# Tuning a nanobody against ribosomal protein eL21

Target, large ribosomal subunit protein eL21 from Methanoregula boonei: MAHHNGPRKKTRYKFKKELRQRGLPPVTSVIQQFEVGEKVHIVVNSSVQKGMPHRRFHGLTGTVIGKRGRAWMLTIHDGNAEKTVIARPQHLKAQK

Starting binder, a nanobody of 118 residues: ELQLVESGGGLVQAGGSLTVSCAASGFTLSDYIMHWSRQAPGKERELVATITEDGKIYYADTVKGRFTISRDNAKNTLYLQMNSLKPEDTAMYYCARVDLERDGKTYWGQGTQVTVSG

Predicted complex (target, then binder):
């Protein structure tokens, strides 16, 4: 059985990513890793109930301060308050 | 009343060492996620190190291998041992407490100044 890493891989990866945004999260979003101190955006994925941050935090930028199990700990600004939010990687997007 | 009081800052030569501490009162330090953050003039506050209530420790890449976060539960005090200091480490260093049971609210101390010359 032949397995190739040609141009099909690039196109199919992009295509799979777009399709999965409408349903179950892609495998890459489940396993993505962040660096402590890195800025990340909270993009709440309502299809994933585990580790879901409160929807009012959708769109906020947080700073990674550590990890708790499979979820990440982030500091965010909620008005004048600084808060720590725990969110699984399916709800997070790297700021790059 | 909850208080976080940082101390131990000062002027130190590049390559030197310094320990800053954060005395906590009004709560048991080991029940909370604690971290050190720092802010240089004109820059955003940045994370330095985190210690969780169960003792897991995380460092920003800029300080890994040079800084050590620790706590002394008997003294209810958080520490940051800083070695191989560089001028880039010059900042106000802040102690922070995170209360996950109170919507993740972060409480900050007043900070202690660390200045690295040379």
């Amino acid at each position: 059985m032949a397995h190739h890493n040609g141009p099909r891989k690039k196109t199919r990866y992009k295509f799979k990513k777009e399709l999965r945004q409408r349903g179950l999260p892609p495998v890459t979003s489940v396993i993505q890793q962040f660096e402590v101190g890195e800025k990340v955006h909270i993009v709440v994925n309502s299809s994933v109930q585990k580790g879901m941050p409160h929807r009012r935090f959708h769109g906020l930028t947080g700073t990674v301060i550590g990890k708790r199990g499979r979820a990440w700990m982030l500091t965010i600004h909620d008005g004048n308050a600084e808060k720590t939010v725990i969110a699984r990687p399916q709800h997070l997007k790297a700021q790059k | 009343e909850l208080q976080l009081v940082e101390s131990g800052g000062g002027l130190v030569q590049a390559g030197g060492s310094l320990t800053v501490s954060c005395a906590a009162s009004g709560f048991t330090l080991s029940d909370y996620i604690m971290h050190w953050s720092r802010q240089a003039p004109g820059k955003e506050r940045e994370l330095v190190a985190t210690i969780t209530e169960d003792g897991k420790i995380y460092y920003a890449d800029t300080v890994k291998g040079r800084f050590t976060i620790s706590r002394d539960n008997a003294k209810n005090t958080l520490y940051l041992q800083m070695n191989s200091l560089k001028p880039e480490d010059t900042a106000m260093y802040y102690c922070a407490r995170v209360d996950l049971e109170r919507d993740g609210k972060t409480y900050w101390g007043q900070g202690t100044q660390v200045t690295v010359s040379g």

The site lies mostly on the target's β-strands. Target V36, I65, M73 and I86 offer nonpolar surface, K39, R68, E82 and K83 supply charges, and the stretch from E82 to T84 presents backbone for hydrogen bonding. The binder meets it with framework residues and its three binding loops, CDR1, CDR2 and CDR3.

All structures and binding effects here are computed, and none has been checked by experiment. Numbering is sequential along each chain and follows no antibody scheme. Every variant mutates the template, meaning the best binder design so far.

## 1. T52L, L100F and T106V

Problem: What happens when T52L in CDR2 accompanies L100F and T106V in CDR3?

Solution: Predicted binding is essentially unchanged, so the starting design remains the template. L52 rests against target M73, which threonine only grazes, and F100 reaches target T84 as well as I86. V106 keeps the backbone pairing with target E82 and trades a side-chain hydrogen bond for contact with target K83. The added packing brings no clear net gain.

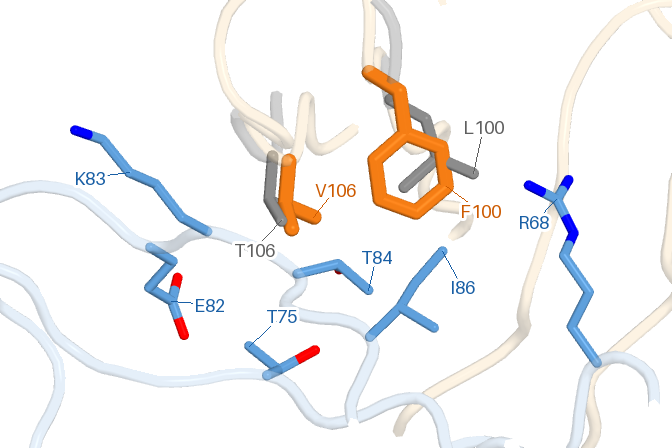
T106V and L100F near target E82, K83, T84 and I86, with old side chains gray, new ones orange and target residues blue. The close-ups each come from a single predicted structure, whose polar contacts are dashed; the text goes by what most predictions agree on, which may be fewer bonds.

## 2. T50F

Problem: How does T50F, in CDR2, fare?

Solution: Predicted affinity falls sharply, and the mutation is dropped. T50 hydrogen-bonds to the backbone of target I65, whereas the variant cannot be placed reliably. Phenylalanine lacks the hydroxyl and is probably too bulky to sit so near the strand.

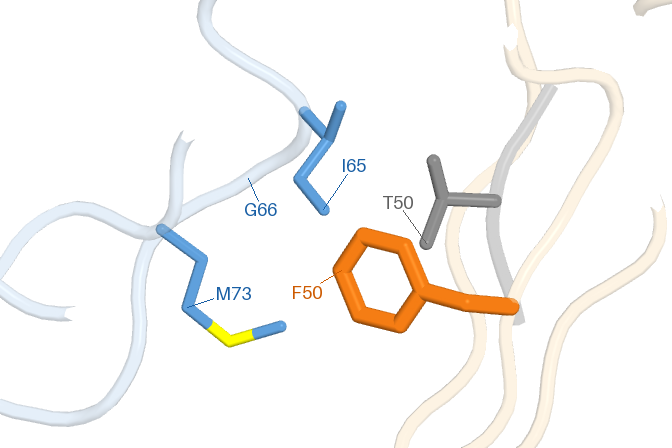
T50F with target I65, G66 and M73.

## 3. G104S

Problem: G104S adds a small polar side chain to CDR3. What follows?

Solution: The variant is predicted to bind worse and is set aside. G104 pairs its backbone with that of target T84. With serine, the binder's position becomes uncertain, leaving no contacts to explain the loss.

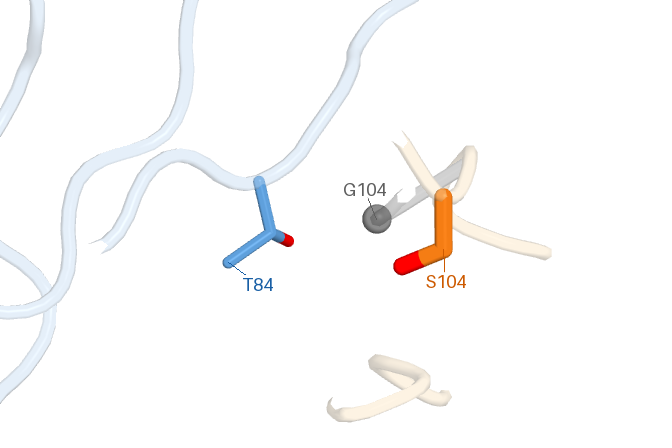
G104S beside target T84.

## 4. K56E, R102Q and T106I

Problem: What is the joint effect of K56E in CDR2 and R102Q and T106I in CDR3?

Solution: Predicted affinity holds about level, and the template stands. Binder positions 56 and 102 make no lasting contact before or after. I106 preserves the backbone pairing with target E82 and extends to target T75 and K83, perhaps offsetting the loss of threonine's side-chain hydrogen bond.

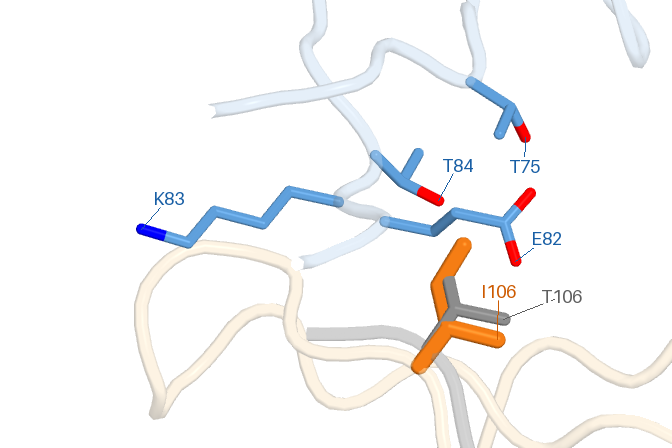
T106I among target T75, E82, K83 and T84.

## 5. D103E

Problem: D103E lengthens an acidic CDR3 side chain. Does it matter?

Solution: The modelled interaction is about as strong as before, so D103 stays. Either acid forms salt bridges with target R56 and K83 while lying near the negative target D78. The binder's framework salt bridges, from E44 and R45, disappear without an evident net cost.

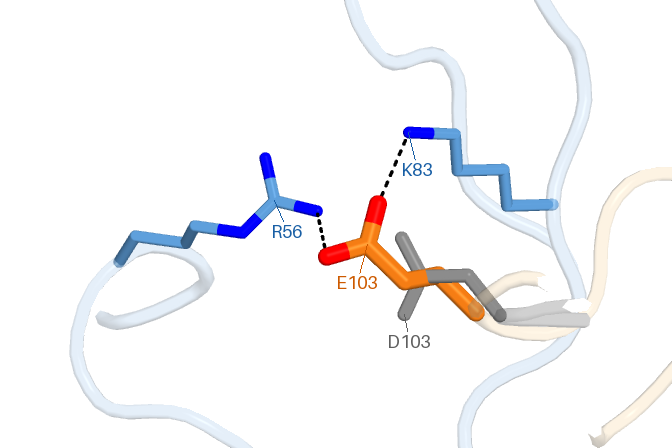
D103E with target R56 and K83.

## 6. T106K

Problem: What does a positive charge in CDR3, through T106K, do?

Solution: Predicted affinity rises, and this variant becomes the template. Threonine's hydrogen bonds to target E82 give way to a salt bridge, while lysine lies along target E82, K83 and T84 and hydrogen-bonds to T84. Its reach and complementary charge plausibly help. Elsewhere, binder H35 gains a hydrogen bond to target T84, although binder T50 loses its bond and the framework salt bridges break.

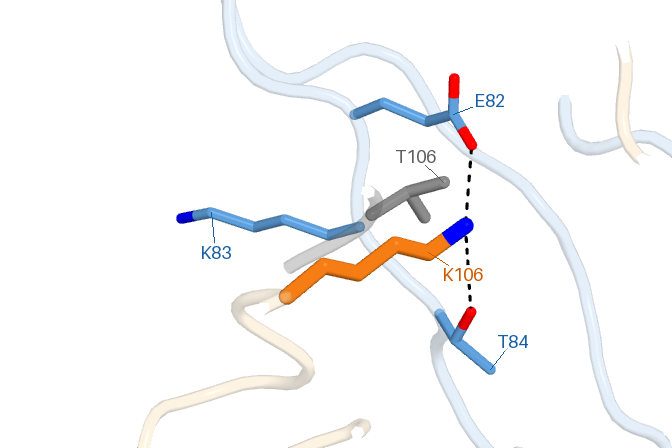
T106K alongside target E82, K83 and T84.

## 7. I33V, L100F, G104Y and K106I

Problem: How does the design respond to I33V in CDR1 with L100F, G104Y and K106I in CDR3?

Solution: Predicted binding is improved, and all four mutations carry forward. The binder shifts on the site. Where L100 meets only target I86, F100 nestles among target I65, M73, L74, T84, V85 and I86, a largely nonpolar patch suited to an aromatic ring.

V33 eases away from target R68 and M73, Y104 keeps the backbone pairing with target T84, and I106 gives up the salt bridge but lies against target T75 and E82. Binder T50 regains its hydrogen bond. No single mutation can be credited, and variant 1 contains L100F without a gain, so context probably matters.

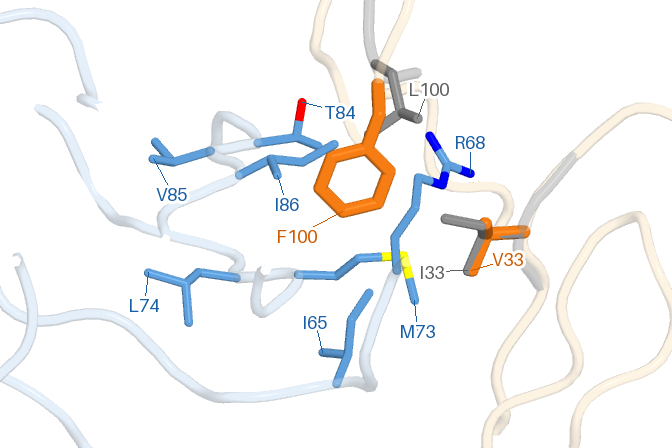
L100F and I33V around target I65, R68, M73, T84 and I86, with the old binder laid onto the new pose.

## 8. E101Q

Problem: E101Q removes a CDR3 charge. What is the result?

Solution: Predicted binding is unchanged, and the template keeps E101. The glutamate only brushes target R68 and glutamine has no persistent partner, suggesting that this charge contributes little.

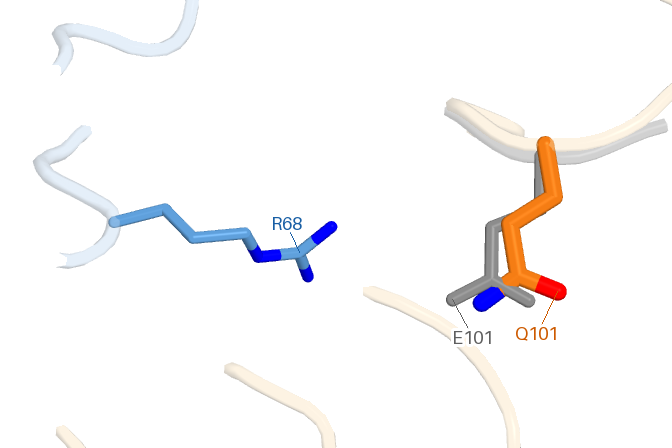
E101Q near target R68.

## 9. M34A, I57T and Y104G

Problem: What comes of mutating each loop, with M34A, I57T and Y104G?

Solution: This variant is expected to be a weaker binder and is not kept. Binder positions 34 and 57 have no stable target contact in either form, and G104 still pairs with target T84. The losses lie elsewhere: binder L47, V98 and D99 lose contacts with target G37, I65 and T84, respectively, suggesting an indirect effect.

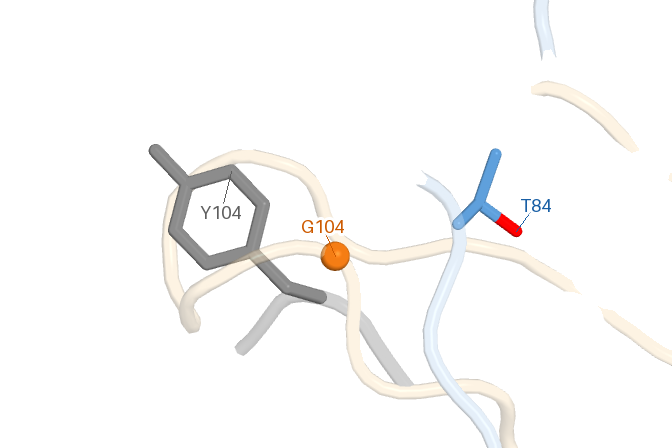
Y104G beside target T84.

## 10. K56E, F100L, R102P and Y104G

Problem: Where does K56E in CDR2, with F100L, R102P and Y104G in CDR3, lead?

Solution: The modelled interaction gets much weaker, so the template stays. L100 touches target R68, M73 and T84 but lacks the ring's contacts with target I65, L74, V85 and I86. That loss is a plausible cause, though not isolated. Binder positions 56 and 102 remain without partners and G104 keeps its backbone pairing, but proline and glycine could alter the loop's shape.

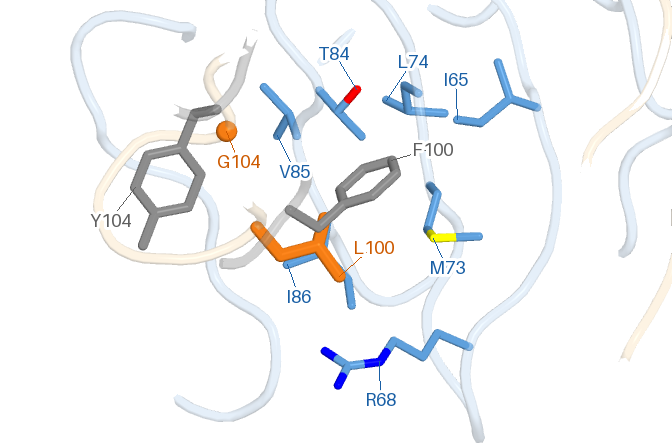
F100L and Y104G with target I65, M73, L74, T84, V85 and I86.

## 11. Y104G

Problem: What does Y104G do alone?

Solution: Predicted binding is reduced, and tyrosine is retained. The backbone bond to target T84 survives, but binder T50 and V98 lose their packing against target I65, as does binder L47 against target G37. Tyrosine may therefore help seat this template indirectly.

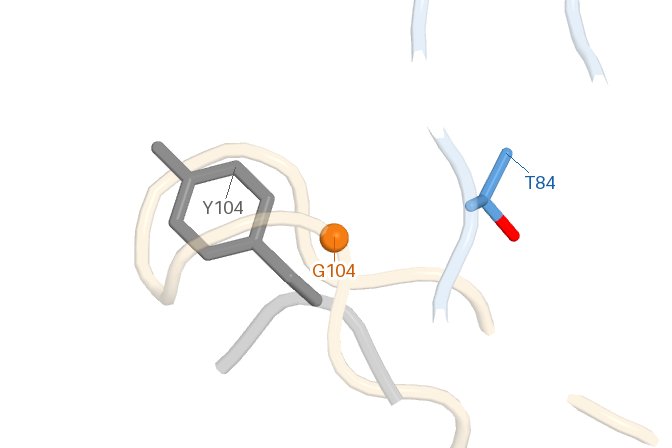
Y104G next to target T84.

## 12. H35V, T52V, D99N and K105T

Problem: How do H35V in CDR1, T52V in CDR2, and D99N and K105T in CDR3 perform together?

Solution: Predicted affinity falls, and none is adopted. Binder positions 35, 52 and 105 only skim the target before and after, and N99 preserves the hydrogen bond to target T84. Binder F100 loses contact with target I65, but the contacts single out no responsible mutation.

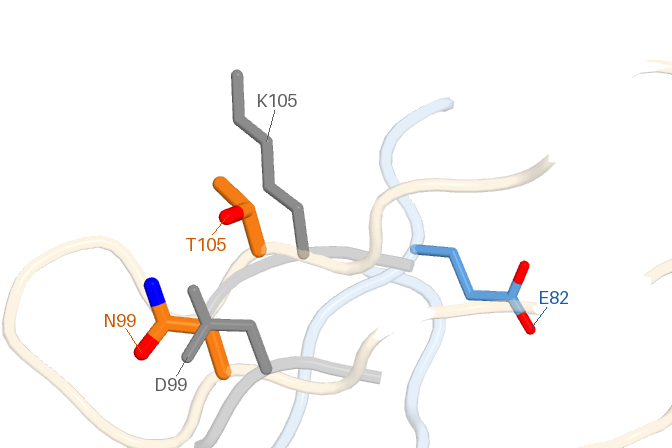
D99N and K105T with target E82.

## 13. Y104H

Problem: Y104H exchanges one CDR3 ring for another. What changes?

Solution: The variant is predicted to bind about equally well, leaving the template in place. Histidine makes the same backbone bond to target T84, so tyrosine's hydroxyl appears dispensable.

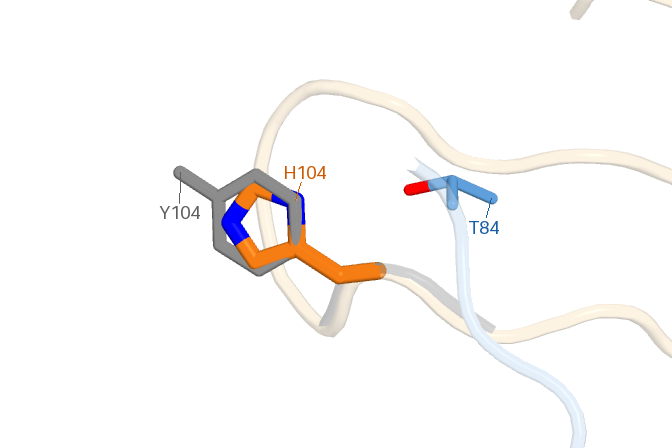
Y104H beside target T84.

## 14. T50F, Y58D, F100Y and Y104F

Problem: What follows from T50F and Y58D in CDR2 plus F100Y and Y104F in CDR3?

Solution: Predicted binding is greatly reduced, and the variant is discarded. It has no dependable binding position. In the template, Y58 lies across target V36, G66 and K67 and hydrogen-bonds to the K67 backbone, a role that a short acid is unlikely to fill. T50F, already damaging in variant 2, could also account for the loss.

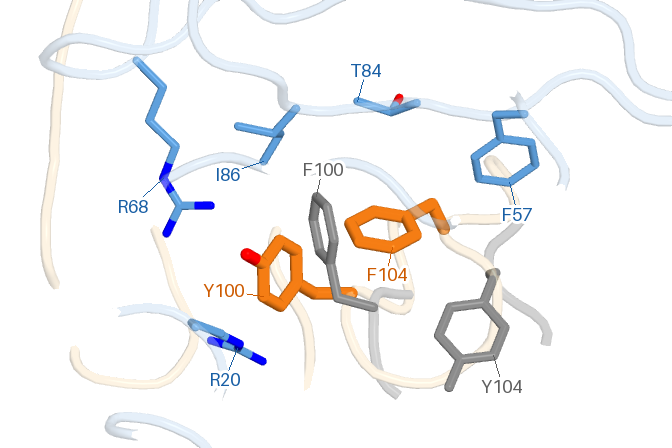
F100Y and Y104F with target R20, F57, R68, T84 and I86, the old binder superimposed on the new pose.

## 15. T50L

Problem: How does an aliphatic side chain in CDR2, T50L, compare?

Solution: The variant is predicted to bind far worse, so T50 stays. Threonine both touches target I65 and hydrogen-bonds to its backbone; with leucine, no trustworthy arrangement emerges. As with phenylalanine, extra bulk, the missing hydroxyl or both may be responsible.

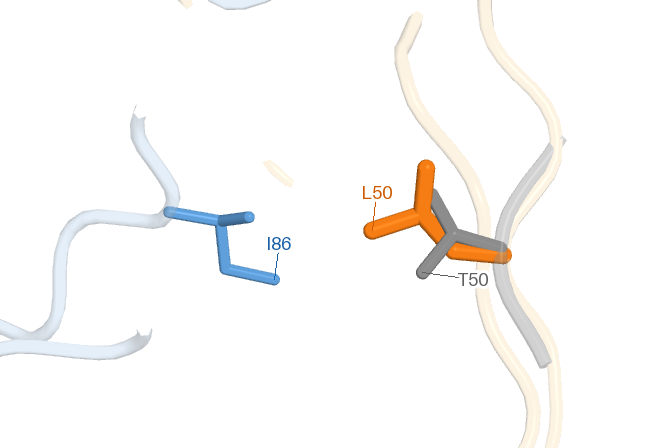
T50L with target I86, the old binder overlaid on the new pose.

## 16. V33L, Y58E, D99L and E101Y

Problem: What is the effect of V33L in CDR1, Y58E in CDR2, and D99L and E101Y in CDR3?

Solution: Predicted affinity falls steeply, and the template is kept. The variant's placement is too uncertain to assign contacts. In the template, V33 and E101 are marginal and D99 bonds to target T84 through its backbone. Losing the Y58 ring is thus a reasonable suspect, though it is never tested alone.

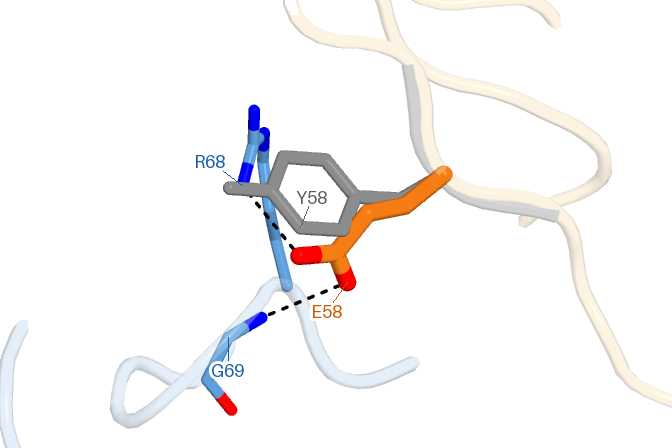
Y58E with target R68 and G69, the old binder laid onto the new pose.

## 17. I57T, V98N and E101Q

Problem: What happens with I57T in CDR2 and V98N and E101Q in CDR3?

Solution: The modelled interaction gets stronger, making this the new template. N98 keeps valine's contact with target I65 but not with T84, while T57 and Q101 have no regular partner. Elsewhere, binder V33 meets target M73, binder I106 reaches target K83, and binder R45 forms a salt bridge with target E82. E101Q alone is neutral in variant 8, but neither of the other mutations is isolated, so the source of the gain is unclear.

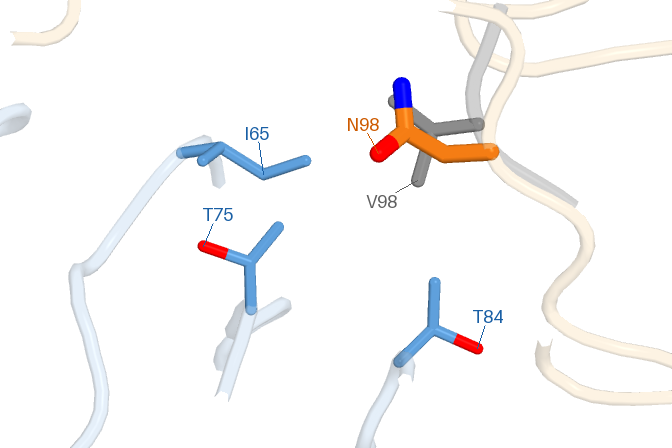
V98N among target I65, T75 and T84.

## 18. Y104G

Problem: What does Y104G do in this template?

Solution: Predicted binding is about the same, and Y104 is kept. Both residues pair with the backbone of target T84. The penalty seen in variant 11 is absent, suggesting that the value of this side chain depends on the rest of the binder.

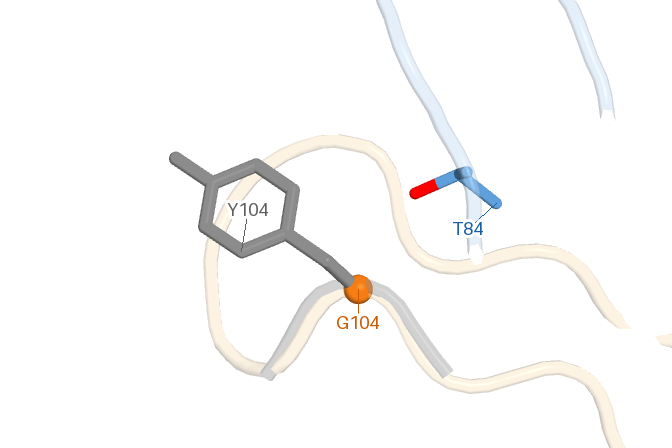
Y104G with target T84.

## What this target wants

The best design overall is variant 17: ELQLVESGGGLVQAGGSLTVSCAASGFTLSDYVMHWSRQAPGKERELVATITEDGKTYYADTVKGRFTISRDNAKNTLYLQMNSLKPEDTAMYYCARNDFQRDYKIYWGQGTQVTVSG

It carries I33V, I57T, V98N, L100F, E101Q, G104Y and T106I. It is expected to be a much stronger binder than the starting design, although its interface is modelled with only moderate confidence.

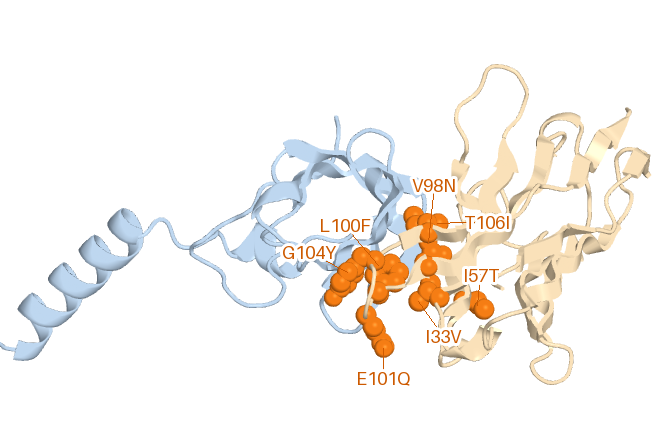
The whole final complex, with the target pale blue, the binder pale orange and side chains that differ from the start as orange spheres.

Along target I65 to R68, the predictions favor a small hydrogen-bonding threonine at binder position 50. The best design also retains aromatic Y58 against target G66 and K67, acidic E53 opposite target R68, and nonpolar L47 on target V36, G37 and I65.

In CDR3, they favor backbone hydrogen bonds from positions 99 and 104 to target T84 and, given suitable accompanying mutations, phenylalanine at 100 over the patch around target M73 and I86. Binder position 106 accepts lysine or a branched nonpolar side chain beside target E82, which also engages framework R45 and W108.

The clearest thing to avoid is a large nonpolar residue at binder position 50. Acids at 58 and a return to leucine at 100 also look unfavorable, though only in combination with other mutations. At 104, serine reduces predicted binding in the starting design, while glycine matches tyrosine in one template and falls short in another, so that position needs rechecking whenever its surroundings change.